# Designing a minibinder for a bacterial single-stranded DNA-binding protein

Target sequence: MVYVAAETNIRYKGEAMNNCMLTGYLYDDPTIERDEYSEYCEFTLITYEYVRNKKGKKKRYPTYLRLRAWDSGGRTIAKLGREGMKITVNASARNMEPEDDSVIIFRVNQFDFGCLDKE

Starting binder sequence: GKELKKVIKLYNEANNILVKATDLYDKAKAKGDKKELKKARKVFSALATVYQLADQAFEEAKKGSSSFSSSSAKYKVKIMKEKLKEAKSILQ

This is the structural model for those sequences.
């Protein structure tokens, strides 16, 4: 189940919200990435949308989201996360690079490894 | 304190189980053994709870004795023990 931020900031004048709840499965084993200044865990989350077609049949469409987790949370995900595991993430959408708004990643704020039955 | 020593002991036990779970996962993945992969994933999930509780206890201890509640630590130790027992049972 994928949560998209359903709340709008229209009711809260001048305030913006950037917070997503995402539940899905690890597409691959998470990896630790390092640069000169930081260490983070990077992984892809498969989420599903269920949409009815014109004949009323329910279809499942995958979406592949790129996530990054810093600090101790990132080390935990890299240590314990494996392809096929279910994970629920509270995340913020971010430009991959400050100057490049064409690629969005999700920064993990909090996570929980839930039920692990992928089937 | 006394509860922190228990947390450290359980944390170290989790490290040993993690080695076993990793070996199980790697072998199952190479064989395409879905049943064994599911078992390994369940162990990783149980270990995640242990490590998260251990990290919380370590952070509370770093903030000093006023932040580190004995009753909170006892509860964390209890849950950590339960999850490690679960993980060991799966690996048998």
């Amino acid at each position: 189940m994928v949560y998209v931020a359903a709340e709008t900031n229209i009711r809260y004048k001048g305030e913006a919200m950037n917070n997503c709840m995402l539940t899905g499965y690890l597409y691959d084993d998470p990896t630790i990435e390092r640069d000169e200044y930081s260490e983070y865990c990077e992984f892809t989350l498969i989420t599903y949308e269920y949409v009815r077609n014109k004949k009323g049949k329910k279809k499942r469409y995958p979406t592949y989201l790129r996530l990054r987790a810093w600090d101790s949370g990132g080390r935990t995900i890299a240590k314990l996360g494996r392809e096929g595991m279910k994970i629920t993430v509270n995340a913020s959408a971010r430009n991959m690079e400050p100057e490049d708004d064409s690629v969005i990643i999700f920064r993990v704020n909090q996570f929980d490894f839930g039920c692990l039955d992928k089937e | 304190g006394k509860e922190l020593k228990k947390v450290i002991k359980l944390y170290n036990e989790a490290n040993n189980i993690l080695v076993k779970a990793t070996d199980l996962y790697d072998k199952a993945k190479a064989k395409g053994d879905k049943k064994e992969l599911k078992k390994a994933r369940k162990v990783f999930s149980a270990l995640a709870t242990v490590y998260q509780l251990a990290d919380q206890a370590f952070e509370e201890a770093k903030k000093g004795s006023s932040s580190f509640s004995s009753s909170s630590a006892k509860y964390k130790v209890k849950i950590m023990k339960e999850k490690l027992k679960e993980a060991k049972s799966i690996l048998q």

All structures and binding changes here are computational predictions, with no measurement to confirm them.

1. Q: What is the predicted effect of the binder substitutions Y11F, N15H, Y25E and K38E? A: Decline, and a large one, with no reliable placement on the target. Binder Tyr25 had hydrogen-bonded to target Asp29, and binder Lys38 had paired with target Glu119. Both new glutamates could repel these acidic partners, though no substitution is tested alone.

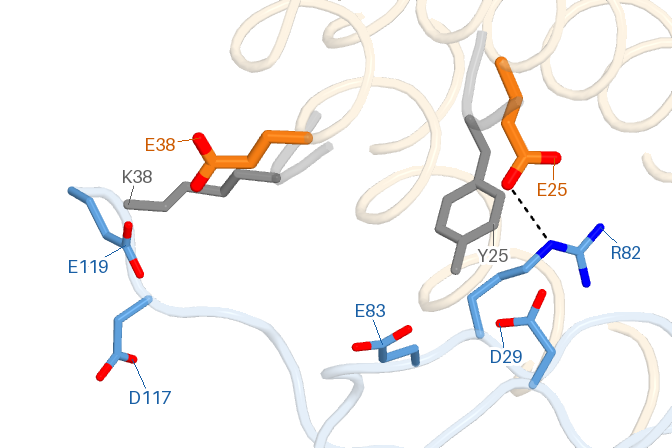
Y25E and K38E near target Asp29, Arg82 and Glu119, with old side chains gray, new ones orange and target residues blue. Throughout, dashed lines are the polar contacts of just the one model drawn; the description keeps to bonds found in a majority of the models.

2. Q: Is L18D with Y25L predicted to be better, worse or a tie? A: Much worse, with no dependable pose. Binder Leu18 had rested against target Lys79, and Tyr25 against target Asp29 and Arg82. Leucine cannot supply tyrosine's hydrogen bond, but either substitution may be responsible.

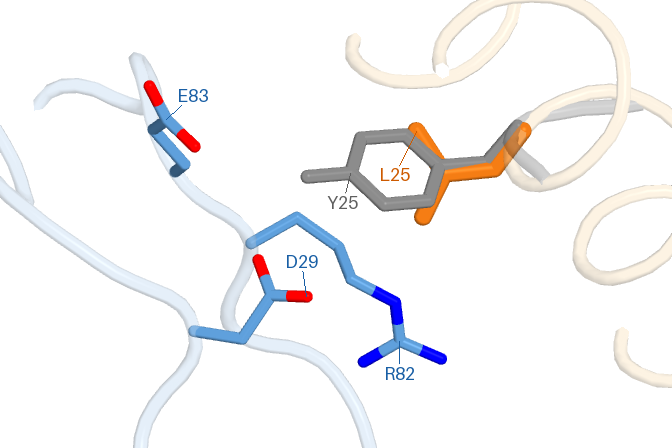
Y25L, laid onto the earlier design's pose, near target Asp29, Arg82 and Glu83.

3. Q: Does F44D improve predicted binding? A: No, it is a severe regression, and the pose becomes uncertain. Phe44, on the binder's second helix, had covered target Leu80, Arg82 and Met85. A small, charged side chain probably suits this largely hydrophobic patch poorly.

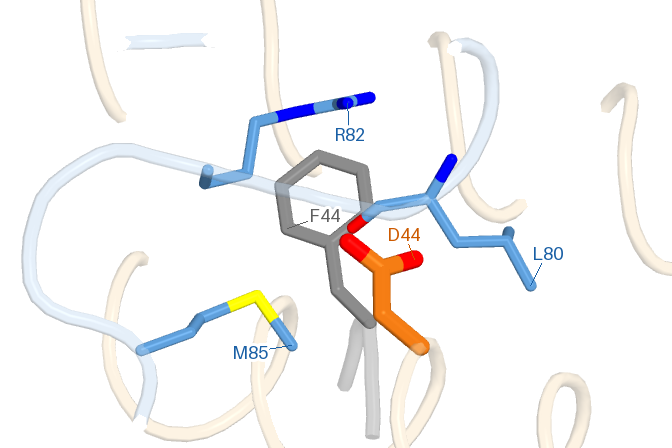
F44D beside target Leu80, Arg82 and Met85.

4. Q: What verdict describes the expected effect of K38E, R41N, L47H and Q52H? A: Decline, steep and without a trustworthy pose. Binder Arg41 had hydrogen-bonded to the backbone of target Glu83 and lain across target Gly84 and Met85. Asparagine's shorter reach and the charge reversal at 38 are both plausible causes; binder Leu47 and Gln52 had made little or no contact.

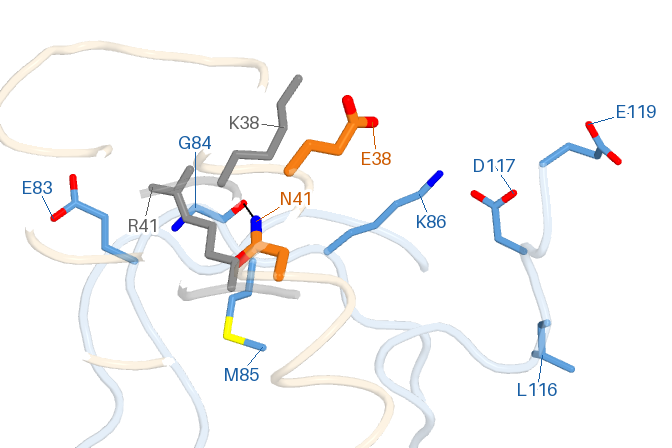
R41N and K38E near target Glu83, Gly84, Met85 and Glu119.

5. Q: How should K38L with R41F be tagged for predicted binding: better, worse or tie? A: Better, and this becomes the working design. Binder Phe41 lies on target Gly84 and Met85, where a flat ring plausibly fits, while Leu38 makes no lasting contact. The salt bridge to target Glu119, the hydrogen bond to target Glu83 and both polar links to target Asp29 disappear, so they seem dispensable here. Binder Leu18 now also reaches target Leu80, and Gln52 settles against target Phe111.

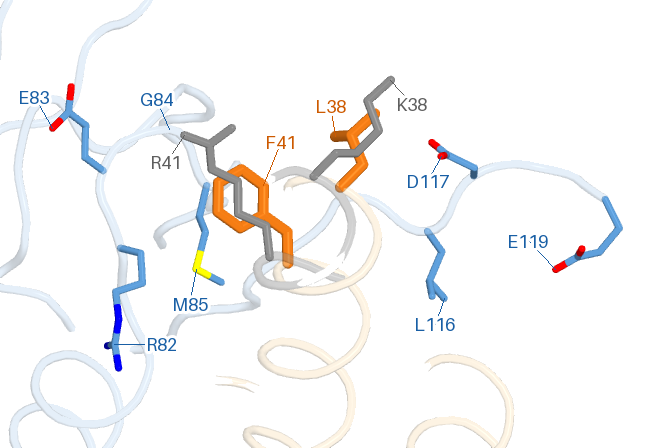
R41F and K38L near target Gly84, Met85 and Glu119.

6. Q: Do N15Q and S45W represent a predicted improvement? A: No, a large regression. Binder Gln15 only grazes target Lys79. Where Ser45 had brushed the surface, tryptophan presses against target Phe113, Gly114 and Cys115. Its bulk may hinder the helix from seating, despite the added contact.

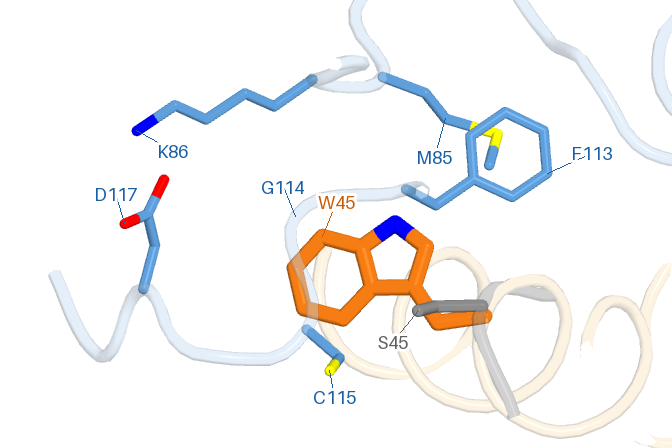
S45W beside target Phe113, Gly114 and Cys115.

7. Q: What change is predicted for F44Y? A: None, or very little, so Phe44 stays. Tyrosine covers the same target residues, Leu80, Arg82 and Met85. Set beside the aspartate of step 3, this suggests that the ring matters and an added hydroxyl is tolerated.

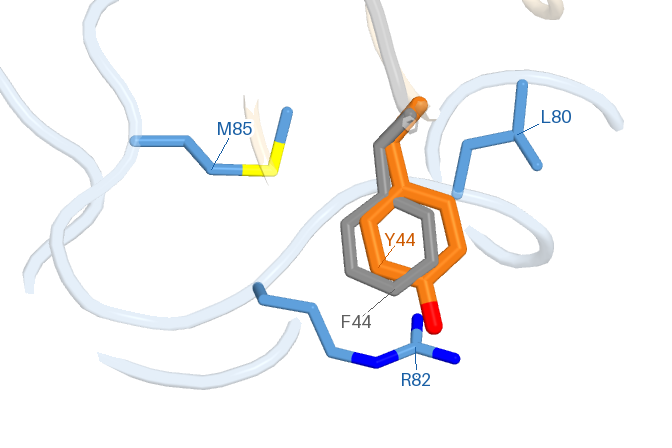
F44Y beside target Leu80, Arg82 and Met85.

8. Q: Better, worse or tie: what is predicted for F41L? A: Far worse. Leucine keeps target Met85 and reaches target Arg82 and Leu116, but leaves Gly84. Even a new hydrogen bond from binder Gln52 to the backbone of target Phe111 does not compensate. Hydrophobicity alone seems insufficient at 41; a flat ring may fit better over glycine, which has no side chain.

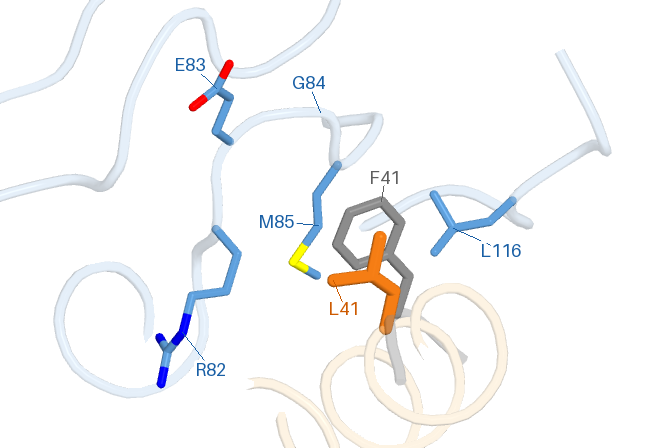
F41L near target Arg82, Gly84, Met85 and Leu116.

9. Q: Is binding expected to improve with F41W, L47W, Q52Y and D55Y? A: No, it regresses sharply, and no credible pose emerges. The binder's original side chains had met target Gly84 and Met85, Leu80 (lightly), Phe111 and Ser72, respectively. Four enlargements along one helix may crowd the interface.

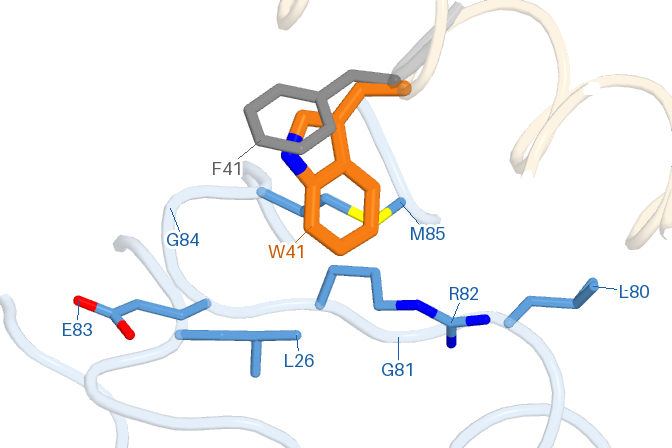
F41W, laid onto the earlier design's pose, near target Gly84 and Met85.

10. Q: What word sums up the predicted change from T22Q, A48T, Q52M and D55T? A: None to speak of, so none is kept. Binder Gln22 gains a hydrogen bond to target Arg82. Thr48 adds target Thr76, Leu80 and Phe111 to its Phe113 contact, Met52 adds target Gly73 and Thr76, and Thr55 stays on target Ser72. These contacts do not explain the lack of gain.

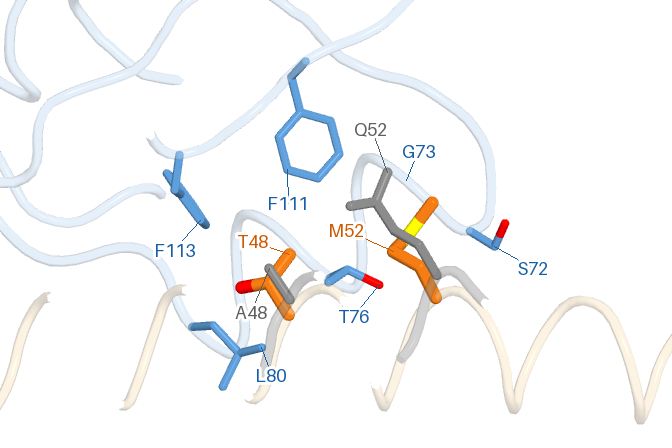
A48T and Q52M near target Gly73, Thr76, Leu80, Phe111 and Phe113.

11. Q: Which tag fits the prediction for F41K with S45L: better, worse or tie? A: Worse, by a wide margin. Binder Lys41 hydrogen-bonds to the backbone of target Glu83 but abandons Gly84, while Leu45 contacts target Met85, Phe113 and Leu116. Binder Leu18 loses target Leu80, and Tyr51 loses target Lys79. The missing ring, the added bulk or both may unseat the binder.

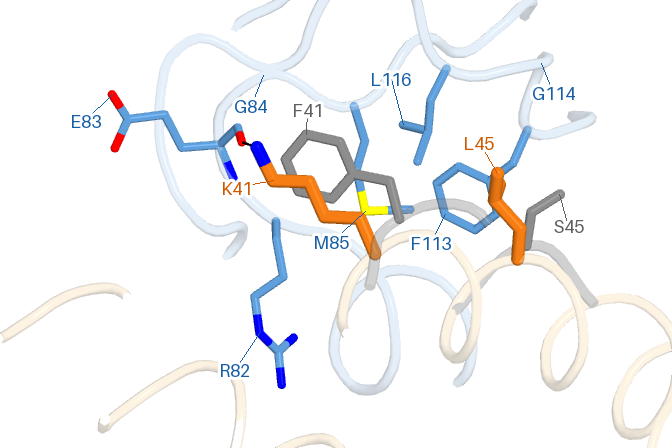
F41K and S45L near target Glu83, Gly84, Met85, Phe113 and Leu116.

12. Q: Does Y11D improve predicted binding? A: No; it is about the same, and Tyr11 stays. This first-helix residue had only skimmed target Lys79, and aspartate makes no steady contact, presumably sitting too far away to pair with it.

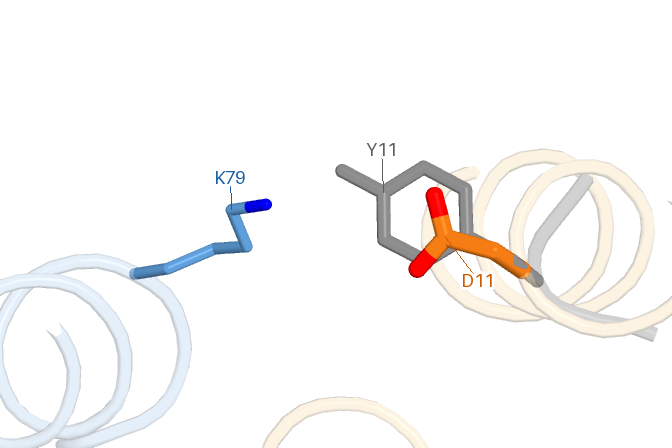
Y11D near target Lys79.

13. Q: What change is expected from Y11I and D55E? A: None of note, so the working design stands. Binder Ile11 is clear of the target, and Glu55 meets target Ser72 as aspartate did. Binder Gln52 gains a hydrogen bond to target Thr76 without evident benefit.

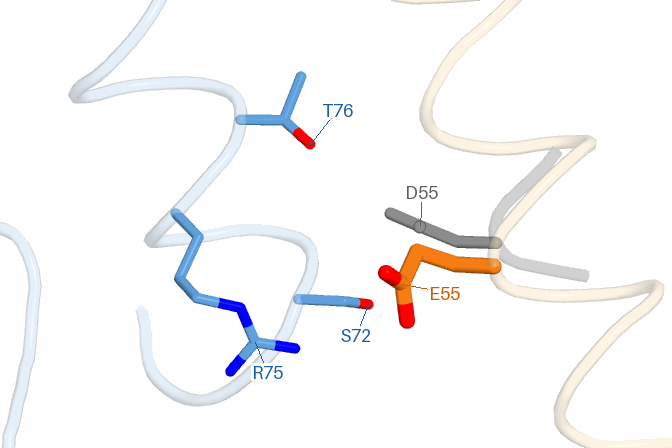
D55E near target Ser72, Arg75 and Thr76.

14. Q: Are L18M and F41L together predicted to be better, worse or tied? A: Much worse, with no reliable pose. Binder Leu18 had touched target Lys79 and Leu80, and Phe41 target Gly84 and Met85. F41L alone was costly in step 8, so little can be inferred about methionine.

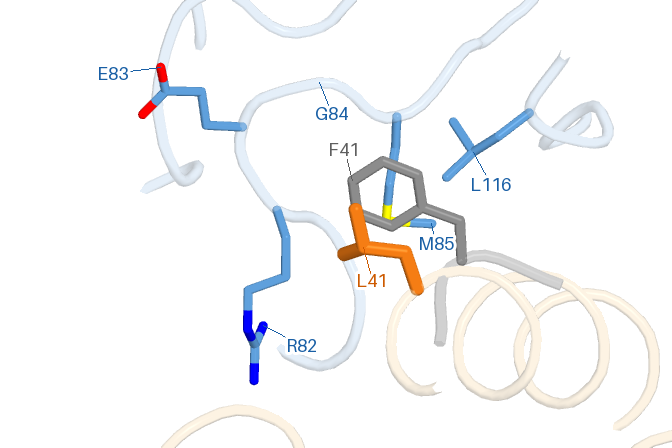
F41L near target Gly84, Met85 and Leu116.

15. Q: Does L18A represent an improvement in predicted binding? A: Yes, and it joins the working design. Alanine gives up target Leu80 and scarcely reaches Lys79, while binder Tyr51 gains contact with target Thr76. Trimming the first helix here may let the second settle more favorably.

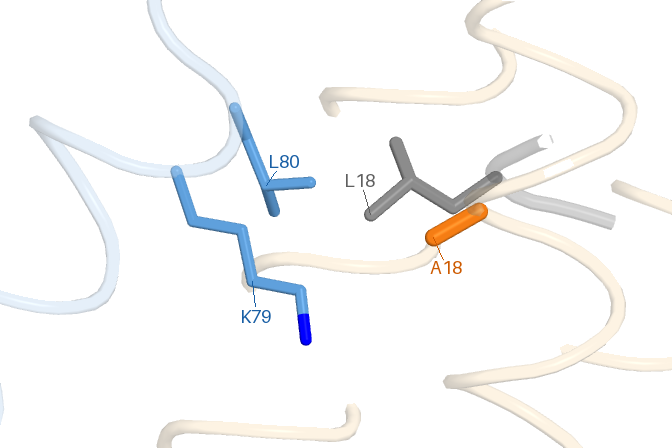
L18A beside target Lys79 and Leu80.

16. Q: What verdict captures the predicted effect of K6E, N15D, S45A and Q52N? A: Improvement, and all four are carried forward. At binder position 15, a hydrogen bond to target Lys79 becomes a salt bridge. Ala45 meets target Phe113 where serine had met Cys115, and binder Ala48 gains target Phe111. Asn52 keeps target Phe111, and Glu6 stays off the interface. Charge pairing and a snug hydrophobic fit may both help, but neither is isolated.

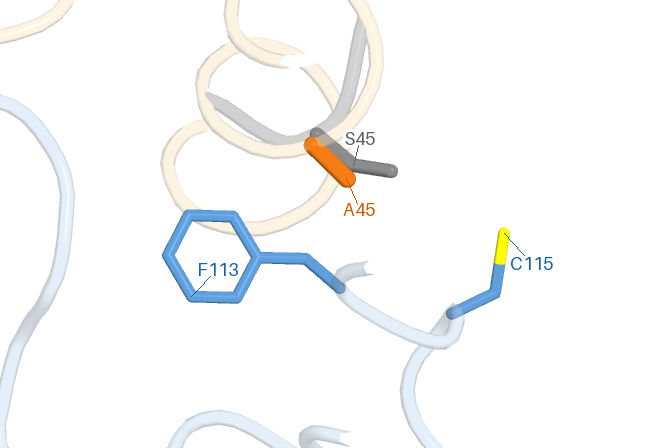
S45A beside target Phe113 and Cys115.

17. Q: For K34G, K42L, A45L and D55N, is the prediction better, worse or a tie? A: Far worse, so none is kept. Binder positions 34 and 42 remain off the target. Leu45 spreads onto target Gly114 and Cys115, and Asn55 lacks aspartate's hydrogen bond to target Ser72. Binder Leu47 gains target Leu80, but Ala48 loses target Phe111 and Tyr51 loses its hydrogen bond to target Lys79. Bulk at 45 is again a suspect, though never tested alone.

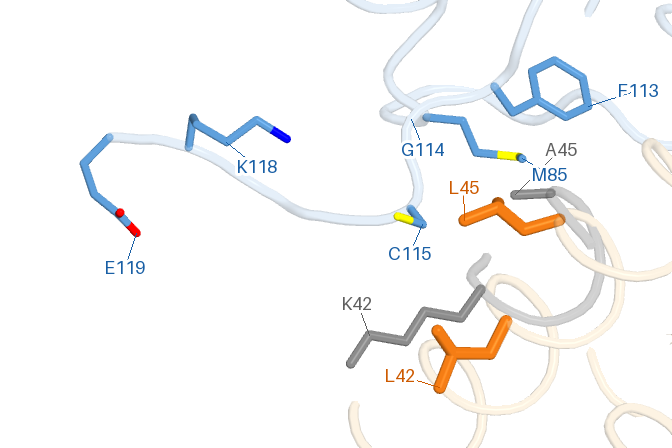
A45L and K42L near target Phe113, Gly114, Cys115 and Glu119.

The best design overall comes from step 16 and carries K6E, N15D, L18A, K38L, R41F, S45A and Q52N. It is predicted to bind far better than the start, with a confidently modelled interface.

Final binder sequence: GKELKEVIKLYNEADNIAVKATDLYDKAKAKGDKKELLKAFKVFAALATVYNLADQAFEEAKKGSSSFSSSSAKYKVKIMKEKLKEAKSILQ

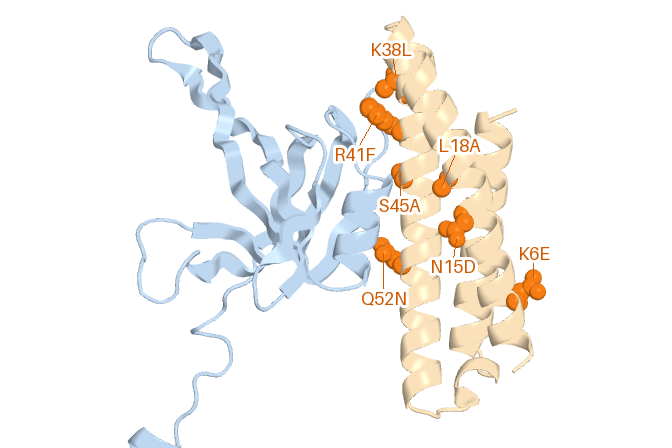
The final complex, with the target pale blue, the binder pale orange and side chains that differ from the start as orange spheres.

The predictions favor an interface carried mainly by the binder's second helix. It needs phenylalanine at 41, over target Gly84, Met85 and Leu116, and phenylalanine or tyrosine at 44, over target Leu80, Arg82 and Met85. Small residues at 45 and 48 appear to suit target Phe113 and Phe111. Binder Tyr51 spans target Thr76, Lys79 and Leu80, Asn52 meets target Phe111, and Asp55 hydrogen-bonds to target Ser72. On the first helix, the favored design has alanine at 18, Asp15 paired with target Lys79, and Tyr25 against target Arg82.

The predictions argue against leucine at 41 and aspartate at 44. Less directly, they discourage other replacements for Phe41, bulk at 45 and removal of Tyr25. Extra contacts alone are a poor guide to predicted binding.